The target was a bacteriocin-protection protein from Bacteroidota, or possibly one domain of it.

Target sequence: METNKGVATFYAKTRKQWRSWLEKHSAKETEIYLILHNKKSTAKSVTYPEAVEEALCFGWIDSFKNKRDDATAYQRFSPRKANSNWSPSNIERATRMTQEGLMTPAGQAAIDLAKERGRW

Starting minibinder: MIDDAIERAMEVALRDLRERRGLSEEEAEEYYASYVSYSDLLDLAEELLESSRGDEDRLARALYRELVKQFPGYDEQGSLRYFERFVNQ

All structures and binding outcomes described here were computed, and none was measured.

The first step made three swaps in the binder, E30Y+S37P+S39G. E30 had formed salt bridges with target R76 and K81, S37 lay against target I61 and D62, and S39 hydrogen-bonded to target Y48, D62 and N90. The variant ranked worse than the starting design. It could not be placed reliably on the target, perhaps because a charge and a hydrogen-bonding hydroxyl were removed together.

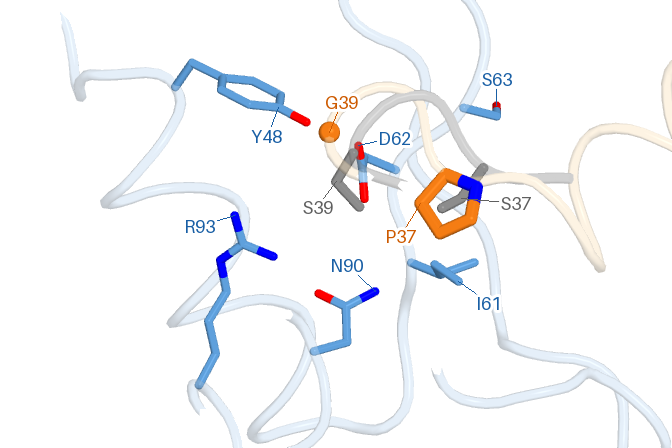
Binder swaps S39G and S37P near target Y48, I61, D62 and N90, with old side chains gray, new ones orange and target residues blue. Only one of the repeated predictions is pictured each time, with dashes for its possible hydrogen bonds; some don't hold up in repeat predictions, and the text doesn't count them.

Y38F+D40N+D43E altered helix 3, where Y38 contacted target D62 and K65, D40 hydrogen-bonded to target S87 and N90, and D43 to target S89. The ranking was essentially unchanged. F38 packed against target Y48 and K65, and N40 lost its hydrogen bonds, while the longer E43 bonded to both S87 and S89. Gains and losses may have cancelled, and the start remained the parent sequence.

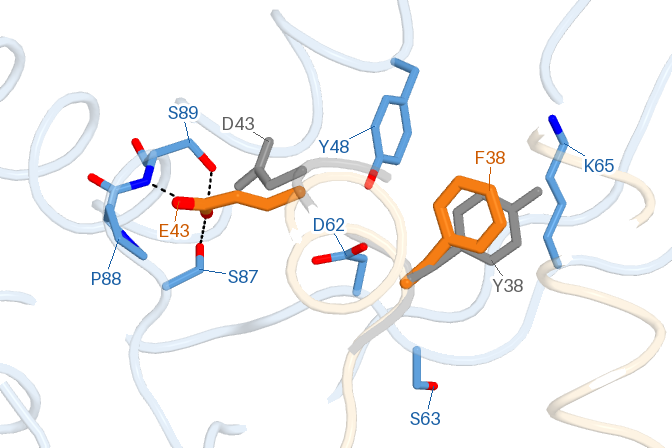
Y38F and D43E beside target Y48, K65, S87 and S89.

E29D shortened a helix 2 residue that paired with target K5 and rested on target F64. The calculation showed no real preference, and the swap was dropped. D29 kept only the F64 contact, suggesting that the salt bridge contributed little.

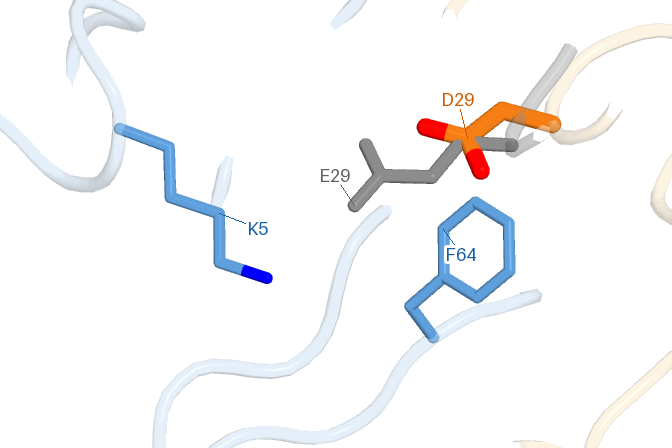
E29D with target K5 and F64.

Y32I+A33Y+D40T replaced two helix 2 residues lying on target F64, along with the aspartate bonded to target S87 and N90. This variant ranked level with the parent sequence and was not kept. I32 left the interface and T40 merely packed on S87, but the new tyrosine covered target S63 and F64 and bonded to the F64 backbone. One aromatic ring may have stood in for the other.

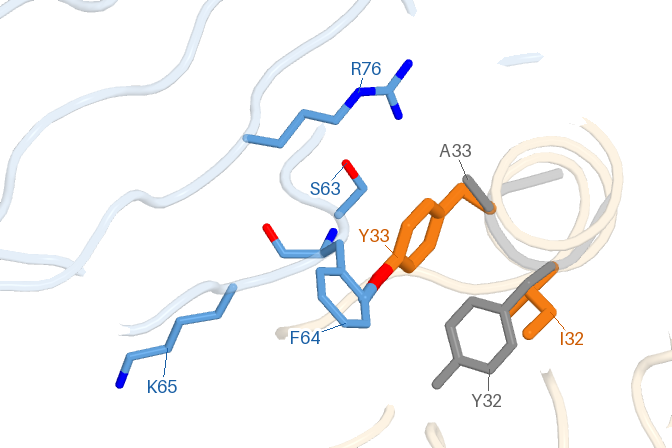
A33Y and Y32I around target S63 and F64.

In E29R+S37E+E47R, the outgoing E29 had touched target K5 and F64, the loop residue S37 had touched target I61 and D62, and E47 had no stable contact. The calculation favored the combination, which became the parent sequence. E37 formed a salt bridge with target R80 and hydrogen bonds to target S87 and N90, while binder D40 lost its bonds to that pair. R29 stayed on F64 and bonded to target Y33, despite nearing the like charge of target R76; R47 remained free. The glutamate's network was a plausible source of the gain, although no swap was isolated.

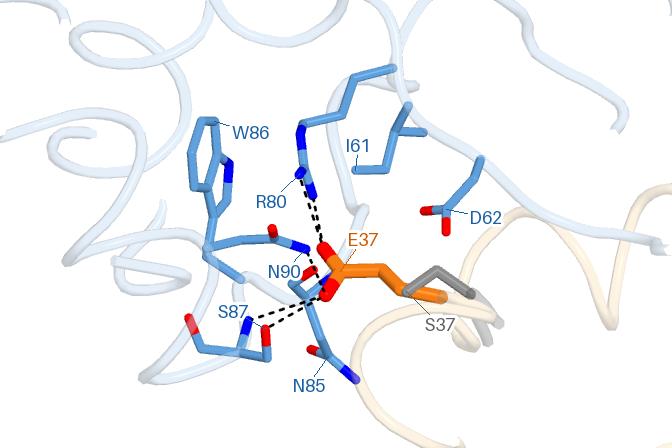
S37E among target I61, R80, S87 and N90.

E37D took one methylene from the side chain linking target R80, S87 and N90. The product was expected to be a weaker binder. D37 lost all those links and sat beside the negatively charged target D62. Charge alone was evidently insufficient without the reach of glutamate.

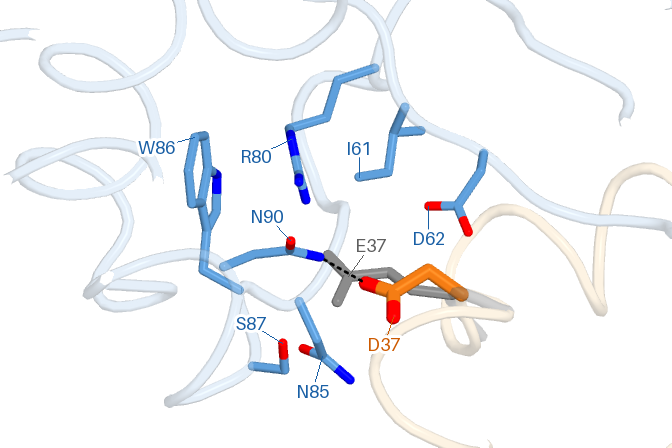
E37D with target D62, R80, S87 and N90.

V36N+E37N+S39I changed the same glutamate, a loop valine that grazed target D62 and S63, and the serine bonded to target Y48, D62 and N90. It was strongly disfavored by the calculation. N36 made little contact, and N37 lost the R80, S87 and N90 links. I39 kept its backbone bonds and packed on target Y48, V52, D62 and R93, but had no hydroxyl for D62 and N90. Added packing apparently could not replace these polar interactions.

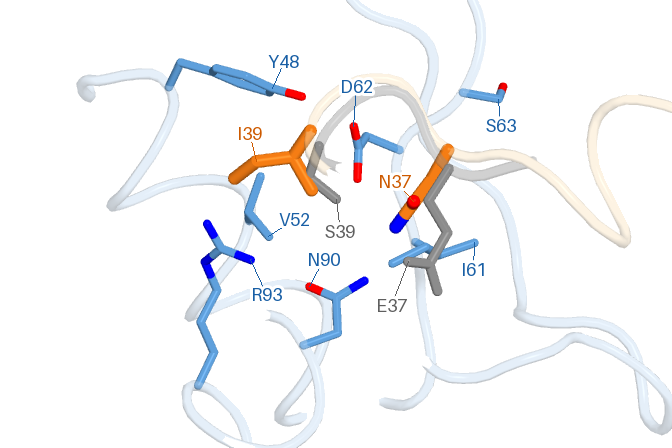
S39I and E37N near target Y48, V52, D62 and N90.

D3Q+M10W+L14Y addressed helix 1, where D3 paired with target K65, and M10 and L14 had lain against target F64 in the starting design. The variant ranked far worse. No dependable complex emerged; the larger rings may have crowded F64 or the binder's own core, and the charge pair was removed too.

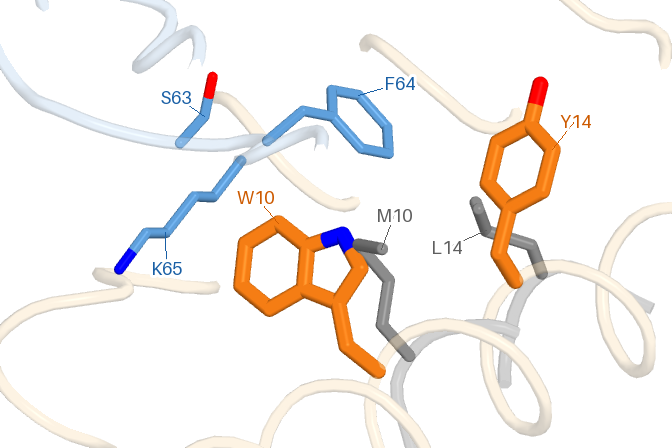
M10W and L14Y by target S63, F64 and K65.

S34T added a methyl group to a helix 2 residue that only brushed target K81 and S84. The result was expected to be a stronger binder and became the parent sequence. T34 packed against target N83 and made backbone hydrogen bonds with target S84 and N85, while binder Y35 and Q70 also gained backbone bonds to N85. The branched side chain probably helped seat this target loop against the binder.

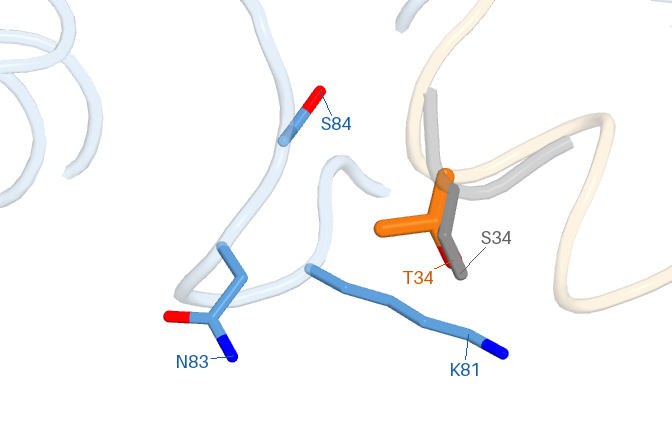
S34T beside target K81, N83 and S84.

L14F+E30V+E37R replaced a leucine by then marginal to target F64, the glutamate paired with target R76 and K81, and the glutamate engaging target R80, S87 and N90. The calculation heavily disfavored it and gave no reliable binding geometry. Both acids facing basic target residues were gone, and R37 would be expected to repel R80.

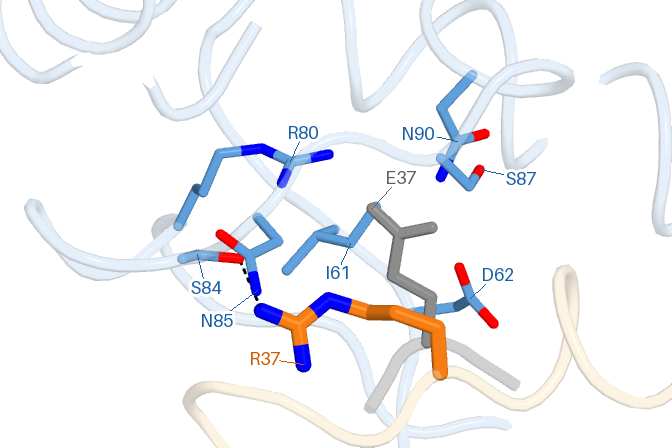
E37R with target R80, S87 and N90.

E30K reversed the charge that faced target R76 and K81. It ranked below the parent sequence. K30 retained only a glancing contact with K81, and binder T34 no longer packed on target N83. Loss of the salt bridges was the likely cause.

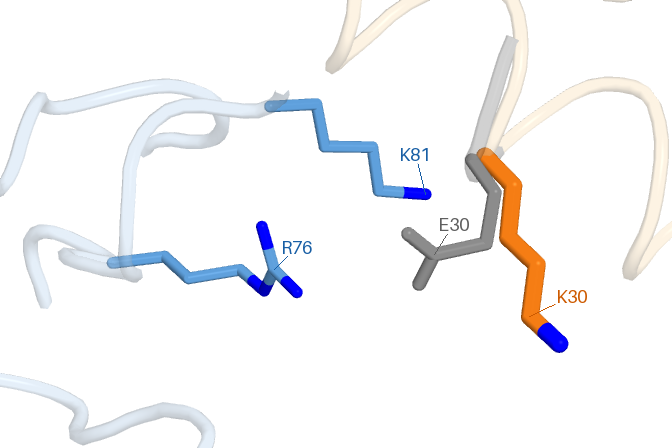
E30K opposite target R76 and K81.

L14F+E37R+D40N changed the leucine near target F64, the glutamate bridging to target R80, and an aspartate resting on target S87. This design was expected to be a much weaker binder. Its position on the target was unresolved even with binder E30 intact, which cast suspicion on R37 without clearing F14.

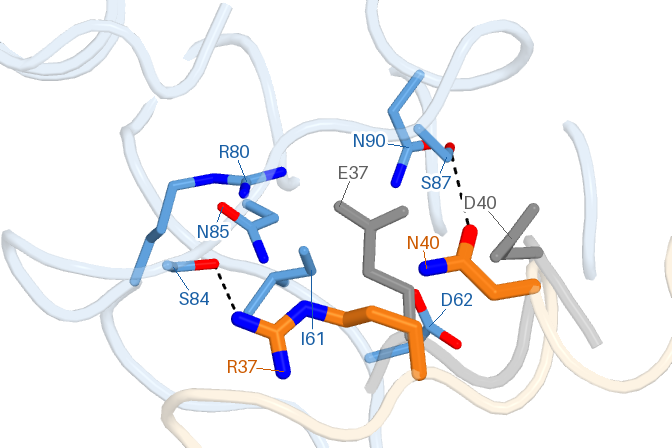
E37R and D40N near target R80, S87 and N90.

Before D3T+Y38A+D40P, D3 paired with target K65, Y38 lay on target S63 and K65, and D40 touched target S87. The swaps ranked much worse. T3 packed on target K65 and K67 without a salt bridge, A38 contacted target D62 and S63, and P40 stayed on S87. Binder E30 also lost its bridge to target R76. Removing the ring and charges, or placing proline in helix 3, may have shifted the fit.

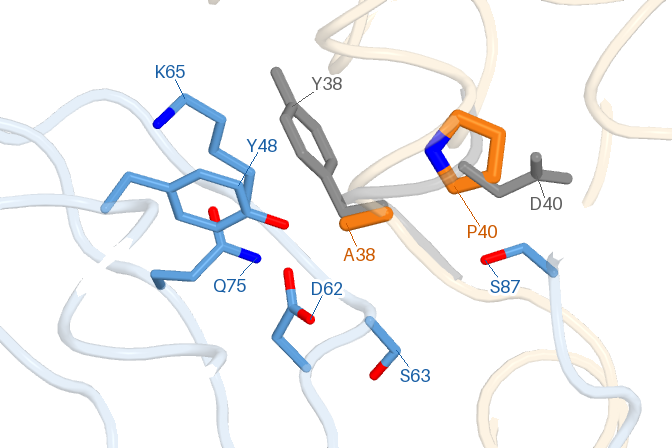
Y38A and D40P with target D62, S63, K65 and S87.

M10F+R29D+E37L replaced two residues on target F64, of which R29 also bonded to target Y33, and the glutamate held by target R80, S87 and N90. The variant was sharply disfavored, and its docking was uncertain. Leucine could supply none of the glutamate's polar bonds, though the other swaps may have contributed.

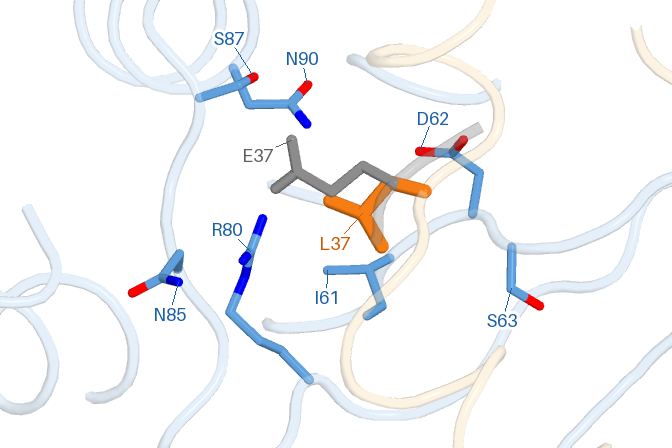
E37L among target I61, R80, S87 and N90.

E30Y put a neutral ring in place of the acid paired with target R76 and K81. A weaker binder was expected. Y30 packed on K81, but the salt bridges and the contact between binder T34 and target N83 disappeared. As with lysine, the result suggested that this parent sequence benefited from a negative charge here.

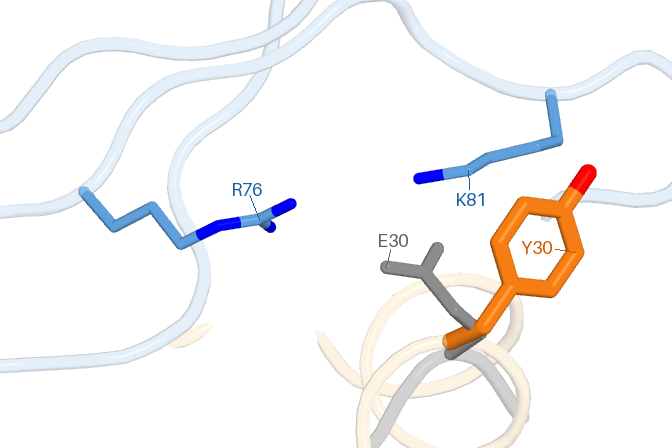
E30Y next to target R76 and K81.

R29D+E37D+Y38D introduced aspartates at positions that had contacted target Y33 and F64, the target R80 site, and target S63 and K65, respectively. It ranked far below the parent sequence. No trustworthy complex was obtained. D37 had already been disfavored alone, and a second acid near target D62 may have added repulsion.

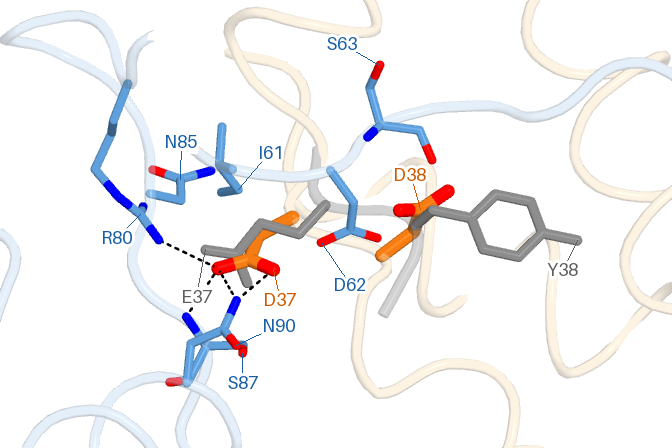
E37D and Y38D around target D62, S63 and R80.

E30K+L42Q+E66R changed the acid paired with target R76 and K81, a helix 3 leucine on target Y48, and a helix 4 residue without lasting target contact. The combination ranked better and became the parent sequence. Q42 still packed on Y48, neither K30 nor R66 held a contact, and binder R29 lost both its bond to target Y33 and its proximity to R76. Since E30K alone had ranked worse, the gain presumably depended on one or both accompanying swaps, but the contacts did not explain it.

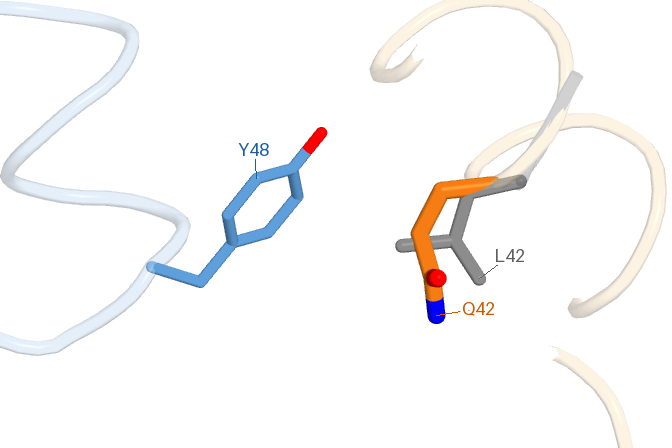
L42Q against target Y48.

R53G removed a loop side chain that had no persistent target contact. The calculation was indifferent, and the swap was not retained. G53 also stayed clear of the target, consistent with a position outside the interface.

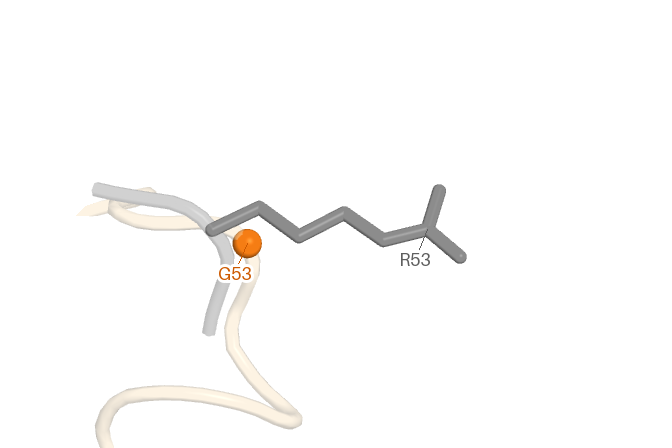
R53G, with no target residue near enough to be drawn.

The best design carried E29R+E30K+S34T+S37E+L42Q+E47R+E66R. It ranked far better than the start, with a confidently predicted interface.

Final sequence: MIDDAIERAMEVALRDLRERRGLSEEEARKYYATYVEYSDLQDLAERLLESSRGDEDRLARALYRRLVKQFPGYDEQGSLRYFERFVNQ

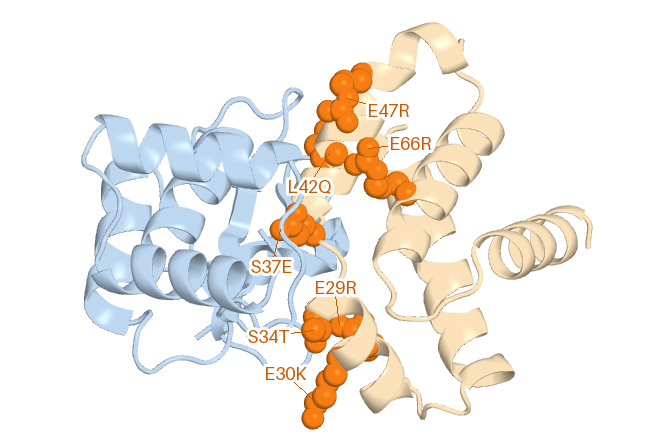
The whole final complex, with the target pale blue, the binder pale orange and side chains differing from the start as orange spheres.

The predictions most clearly favored glutamate at binder position 37, long enough to join target R80, S87 and N90. Aspartate was disfavored there, as was every combination carrying asparagine, leucine or arginine. Threonine was preferred to serine at 34, against the target loop spanning K81 to N85. The best design also kept a small hydroxyl residue at 39 for target D62 and N90, an aromatic ring at 38 over target K65, and acids at 3 and 43 for target K65 and R93. Binder M10, R29, Y32 and A33 covered target F64, and Q42 rested on target Y48.

The calculations argued against bulky rings at 10 and 14, glycine or isoleucine at 39, and loss of the ring at 38, although these were tested only in combinations. Replacing the acid at 30 was disfavored on its own, and lysine was accepted there only together with Q42 and R66.